The target is the Roadblock/LAMTOR2 domain-containing protein from Calidithermus.

Target sequence: MLKPGLEPLLSPFLDKPEVETAMVIGPGGAMLGQVGQMPPDPEVFTVYCRTLFSIAGVLGERTGYSTLDGLILEYRGHQLIFNRINTDHSLVLVVRGSGQLGVLRYLVQRQLPQIVEHLA

Starting minibinder: SKERDELHAEIRTLAQGAYNVMARKLAELKAKKGKTGKDKAKIKRMEKALKNLKKVMKEAAENPKDSEVHEALLAEIVILLMASAN

Computed backbone of the complex, before any changes:
């Protein structure tokens, strides 16, 4: 179920050619907005993404480290960059190669507040 | 805490979403023509995982503040995902 207005907020991530996909994943693994290349088997992909983020969130709860803000998975050919929007929503970037994390982090910092506000 | 209650609720919602996706995938696999022995084994693993997930979903709904039950719920989601992968 797509949420209107999200895709224009995600489009700036595609200004970086290494970013294949930017998406917002919501409750139950629902893909609420996506730009760029659709990941393979997207319904399963989004469930995997939310599950990983939830497990990492439980770790924070068990250790007292507080709220999980982000998670980075580095594969040999891709990176998945997760950022918390709120309890039920995550921003996920699929990045080809070894993207420049500093640049991508800056872009996330610019776009994330607008996404948070849109989903409030 | 409110933060913990919200995390628990998110996990329950995720479990329902995972159940729905994988139940649909299972139905597609069962309808496949020319199923191999590998396909049939996968069907059995997924059926068991979905049944177990549903049981723990009920336990979590009945025990919304129980952290161990919600961690078990996450574990069942992982088991279901792994059953569908092989």
């Amino acid at each position: 179920m797509l949420k209107p207005g999200l895709e224009p907020l995600l489009s700036p991530f595609l200004d970086k050619p290494e970013v294949e996909t930017a998406m917002v994943i919501g409750p139950g693994g629902a893909m609420l907005g996506q730009v760029g290349q659709m990941p393979p088997d997207p319904e399963v992909f989004t469930v995997y993404c939310r599950t990983l983020f939830s497990i990492a969130g439980v770790l924070g709860e068990r250790t007292g480290y507080s709220t999980l803000d982000g998670l980075i998975l580095e594969y040999r050919g891709h990176q998945l960059i997760f950022n918390r929007i709120n309890t039920d929503h995550s921003l996920v970037l699929v990045v080809r190669g070894s993207g420049q994390l500093g640049v991508l982090r800056y872009l996330v910092q610019r776009q994330l507040p607008q996404i948070v506000e849109h989903l409030a | 805490s409110k933060e913990r209650d919200e995390l628990h609720a998110e996990i329950r919602t995720l479990a329902q979403g995972a159940y729905n996706v994988m139940a649909r995938k299972l139905a597609e696999l069962k309808a496949k023509k020319g199923k191999t022995g590998k396909d049939k084994a996968k069907i059995k693993r997924m059926e068991k995982a979905l049944k177990n997930l549903k049981k723990v979903m009920k336990e979590a709904a009945e025990n919304p503040k129980d952290s161990e039950v919600h961690e078990a719920l996450l574990a069942e989601i992982v088991i279901l995902l792994m059953a569908s992968a092989n």

Nothing here is measured in a lab: the structures and the effect of each mutation are all computed predictions.

## Candidate 1: L81E

With L81E, predicted binding gets worse than in the starting design, which remains our template. The binder's L81, in helix 3, rests against target V47, Y48 and T51. The mutant cannot be placed reliably, perhaps because a carboxylate is costly to bury on this largely nonpolar patch.

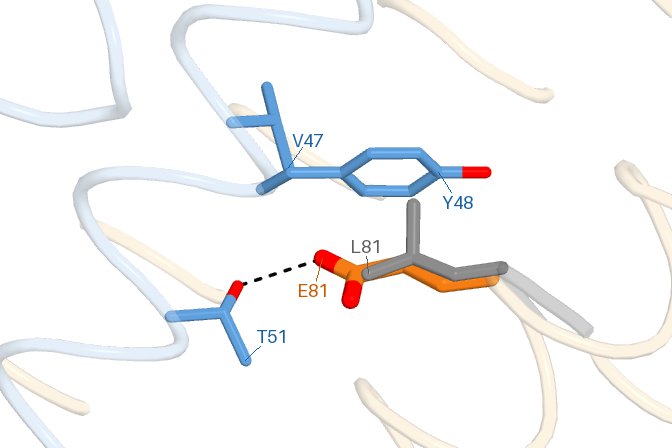
L81E beside target V47, Y48 and T51, with the old side chain gray, the new one orange and target residues blue. Dashes in these pictures mark polar contacts in a single prediction; a bond that most other predictions lack is treated as absent in the text.

## Candidate 2: R4K and L81M

In this model, R4K with L81M appears to weaken binding. The binder's R4, in helix 1, forms a salt bridge with target E61. Lysine keeps the charge and methionine stays hydrophobic, yet no dependable complex emerges, and either mutation could be responsible.

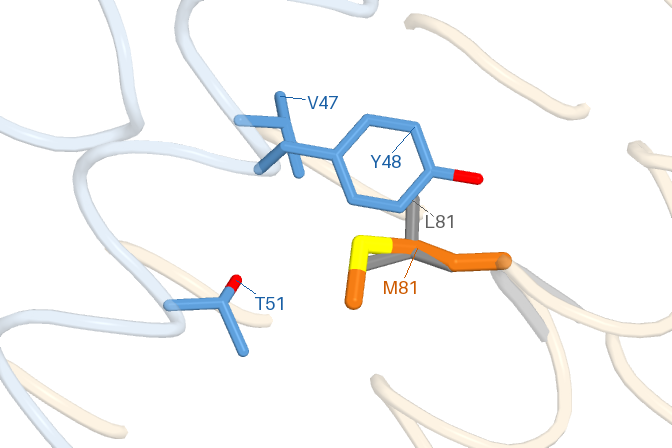
L81M beside target V47, Y48 and T51.

## Candidate 3: T13A and L81F

The computed affinity of the T13A, L81F variant falls below the template's. Alanine trims a helix 1 side chain that touches target P27, while phenylalanine may be too bulky for the leucine's site. The binding mode is uncertain, so that remains a guess.

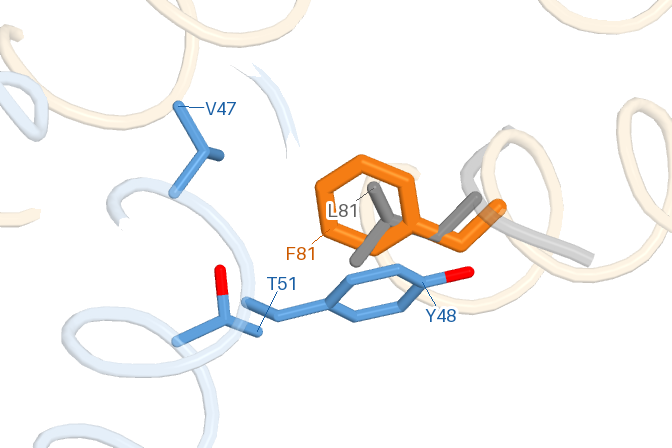
L81F with target V47, Y48 and T51.

## Candidate 4: E3H and A18L

When it comes to E3H with A18L, predicted binding gets far worse. In the template's helix 1, E3 hydrogen-bonds to target T67, and A18 grazes target G28 and V47. A lost bond or crowding by leucine could be the cause, but there is no trustworthy structure to check.

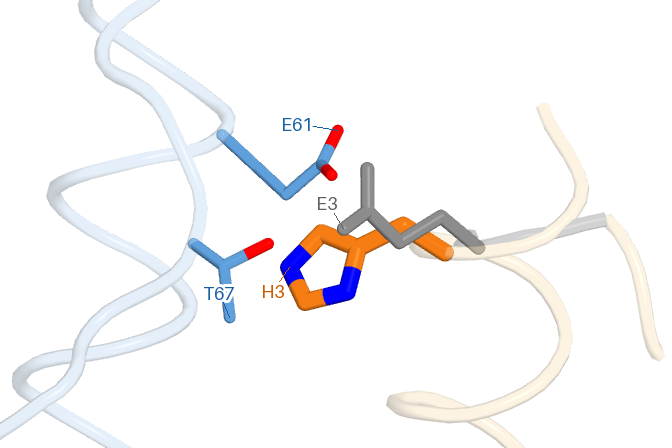
E3H near target E61 and T67.

## Candidate 5: E10N and T13A

As modelled, E10N with T13A leaves binding about the same, and neither is kept. Binder position 10 gives up a salt bridge to target R50 and a hydrogen bond to target S54, bonding instead to the backbone of target T87. Binder position 13 leaves target P27 and only brushes target G28. The gains may roughly offset the losses.

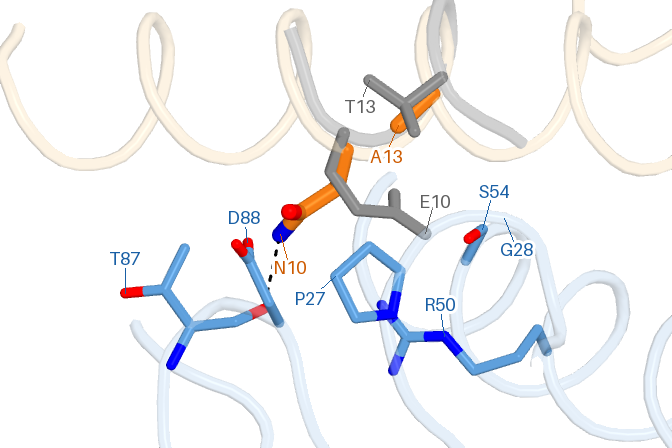
E10N and T13A among target P27, G28, R50, S54 and T87.

## Candidate 6: E71Q and L74A

In silico, affinity drops sharply for E71Q with L74A. In the template's helix 3, E71 pairs with target R62, and L74 covers target S54, I55 and V58. The mutant has no well-defined placement; losing the charge, the hydrophobic bulk or both may explain it.

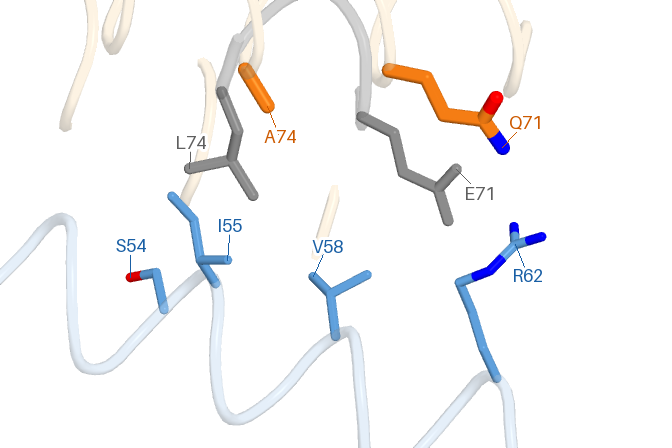
E71Q and L74A facing target S54, I55, V58 and R62.

## Candidate 7: L14N and S84H

With L14N and S84H, predicted binding gets far better, and this becomes the template. The binder's L14 lies against target R50 and T51, whereas asparagine hydrogen-bonds to the target's R50 backbone and S54, suggesting that this spot suits a polar partner. In helix 3, H84 reaches target V44, where serine has no stable contact. Neither mutation is tested alone, so the credit cannot be divided.

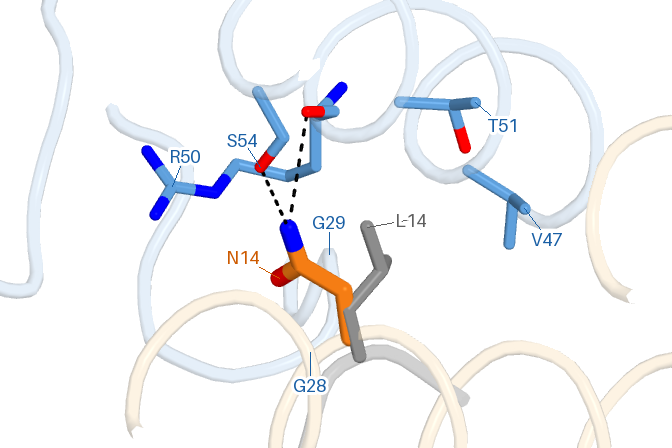
L14N near target R50, T51 and S54.

## Candidate 8: T13D

In this model, T13D appears to strengthen binding, and it joins the template. Threonine simply leans on target P27, while aspartate accepts a hydrogen bond from the target's G28 backbone and forms a salt bridge with its R50. A short carboxylate seems well placed to serve both partners.

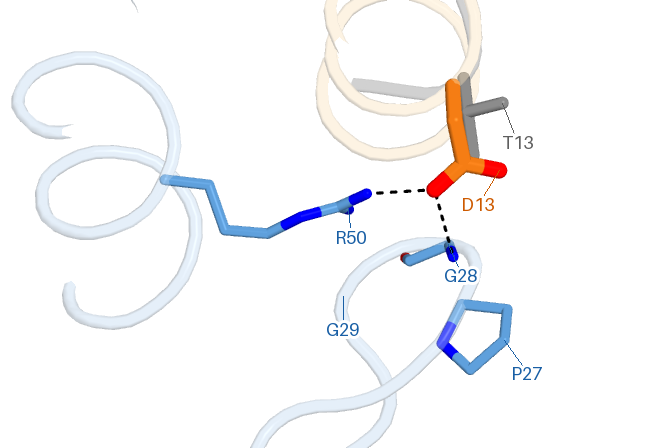
T13D beside target P27, G28, G29 and R50.

## Candidate 9: A18S and I77M

Computed affinity for A18S with I77M falls far below the template's. The binder's A18 now sits against target V47, which serine only skims, while methionine keeps isoleucine's contact with target T51. A hydroxyl may be unwelcome beside valine, but these small shifts hardly explain so large a loss.

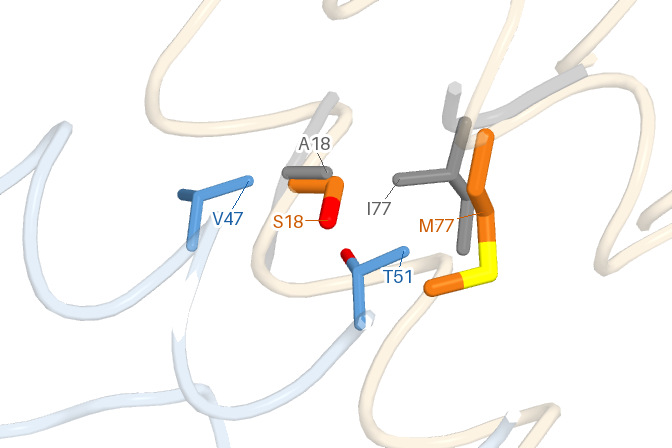
I77M and A18S near target V47 and T51.

## Candidate 10: E10P and I77A

For E10P with I77A, predicted binding gets much worse. Proline gives up glutamate's links to target S54 and R84 and probably distorts helix 1; the binder's N14 also trades its bonds to target R50 and S54 for one to target T51. Meanwhile, alanine at binder position 77 no longer holds against that threonine.

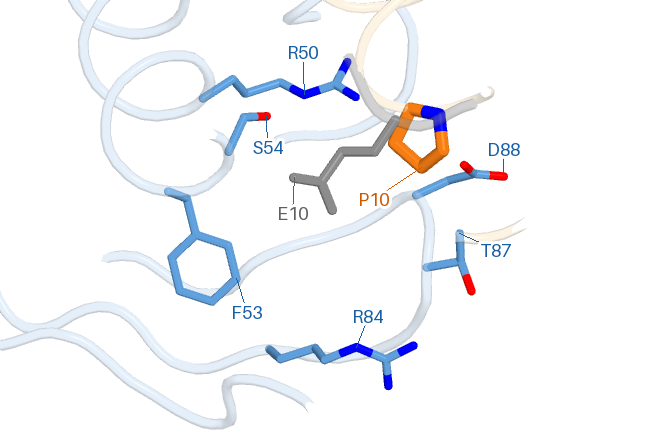
E10P among target R50, S54, R84 and T87.

## Candidate 11: D13E and E71I

As modelled, D13E with E71I leaves the binder far weaker. One methylene longer, the binder's E13 loses the bonds to target G28 and R50 and lies near the like charge of target D88. Binder I71 still touches target V58 and R62 but cannot form the salt bridge. Both changes plausibly cost electrostatic attraction.

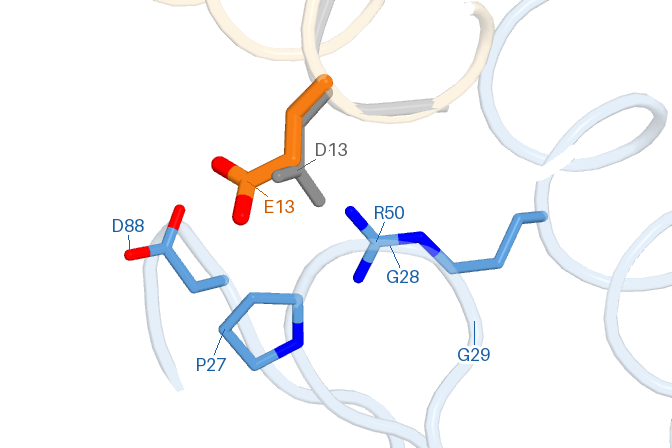
D13E near target G28, R50 and D88.

## Candidate 12: E10Q and D66S

In silico, E10Q with D66S improves affinity, and both enter the template. Glutamine keeps the hydrogen bond to target S54, while the binder's E6 takes over the salt bridge to target R84, so position 10 seems not to need a charge. Binder position 66 lies in a loop with no lasting target contact before or after, though an indirect contribution is possible.

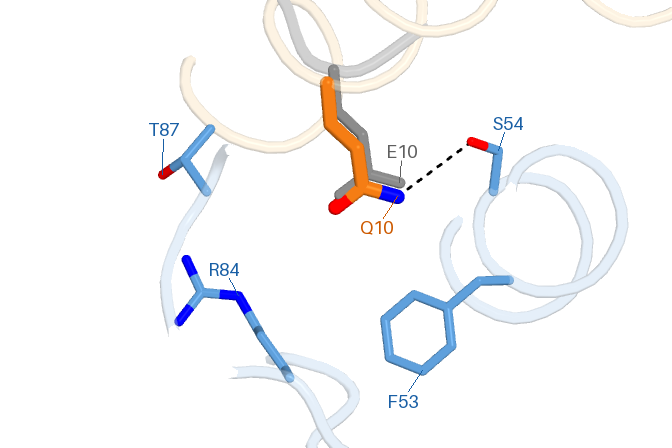
E10Q beside target F53, S54, R84 and T87.

## Candidate 13: D13E and K25E

When it comes to D13E with K25E, predicted binding gets far worse. The binder's E13 makes only glancing contact with target P27, G28 and R50, again losing aspartate's bonds. Farther along helix 1, K25E turns a salt bridge with target D41 into a likely repulsion.

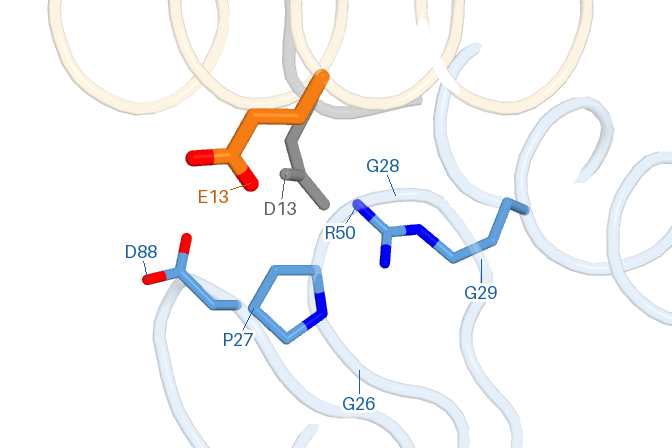
D13E among target P27, G28, R50 and D88.

## Candidate 14: R4N and I11S

In this model, R4N with I11S appears to weaken binding. Asparagine still touches target E61, but the salt bridge is gone. The binder's I11 only brushes target S54 and V58, so serine removes little direct contact, though it could make helix 1 less stable.

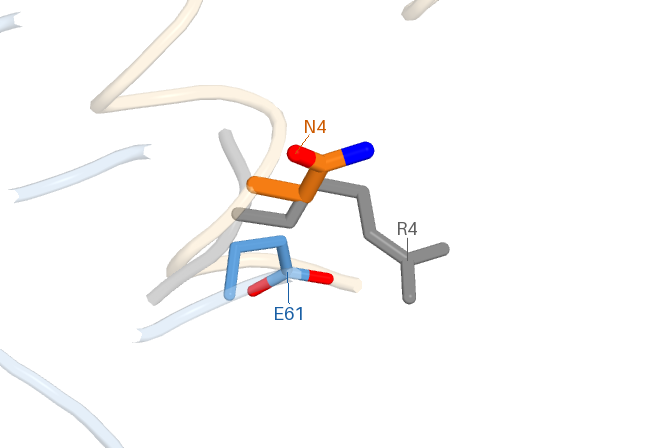
R4N beside target E61.

## Candidate 15: A18S and A31K

The computed affinity of the A18S, A31K variant declines steeply. Serine sits against target V47, binder position 31 stays off the interface, and binder N14 loses a bond to the backbone of target T51. The contacts explain little, but A18S now features in two large losses, which casts suspicion on it.

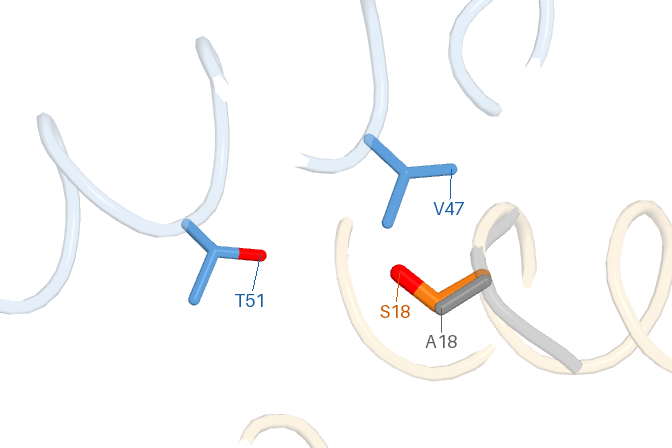
A18S near target V47 and T51.

## Candidate 16: L81K

With L81K, predicted binding gets much worse, and no reliable complex is found. Both charge signs have now fared poorly as single mutations here, which suggests that target V47, Y48 and T51 need a nonpolar partner.

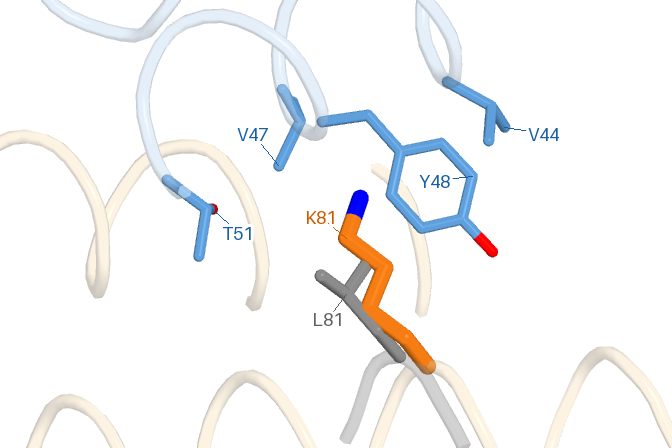
L81K facing target V44, V47, Y48 and T51.

## Candidate 17: N20D

As modelled, N20D leaves binding no better or worse, and the template is unchanged. Neither side chain at this helix 1 position engages the target consistently, which fits the neutral result.

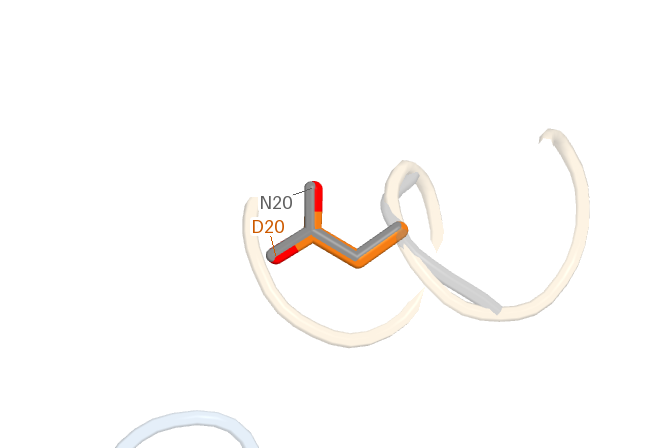
N20D, with no target residue close enough to draw.

## Candidate 18: R24K

In silico, R24K lowers affinity relative to the template. Both side chains form a salt bridge from helix 1 to target E43, so charge alone does not explain it. Arginine's reach and broader bonding group may fit better, or an accompanying shift of binder N14's bonds from target T51 to target R50 may matter.

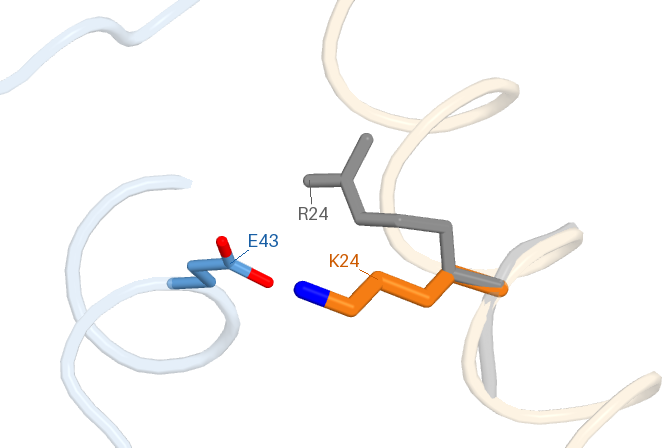
R24K beside target E43.

## The final design

The best design is candidate 12, which carries E10Q, T13D, L14N, D66S and S84H. It is predicted to bind far better than the start, with a confidently modelled interface.

Final sequence: SKERDELHAQIRDNAQGAYNVMARKLAELKAKKGKTGKDKAKIKRMEKALKNLKKVMKEAAENPKSSEVHEALLAEIVILLMAHAN

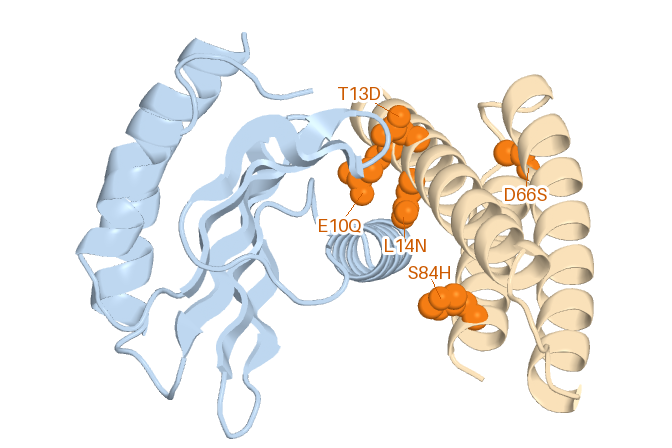
The final complex, with the target pale blue, the binder pale orange and side chains that differ from the start as orange spheres.

## What the target wants

The predictions favor polar side chains in the middle of binder helix 1: Q10 for target S54, D13 for target G28 and R50, and N14 for target T51 and S54. Of these, only aspartate's benefit is shown in isolation.

On binder helix 3 they favor aliphatic packing, with L74 over target I55 and V58, I77 on target T51 and, most clearly, L81 on target V47 and Y48. Binder H84 extends this surface to target V44. Around it, the favored design pairs binder R4, E6, R24, K25 and E71 with target E61, R84, E43, D41 and R62, respectively.

The predictions argue against a charge at binder position 81 and lysine at 24. Less certainly, since these mutations come in pairs, they discourage lengthening the binder's D13, replacing its small A18, putting proline in helix 1, trimming the helix 3 hydrophobes, or removing or reversing the charges at 4, 25 and 71.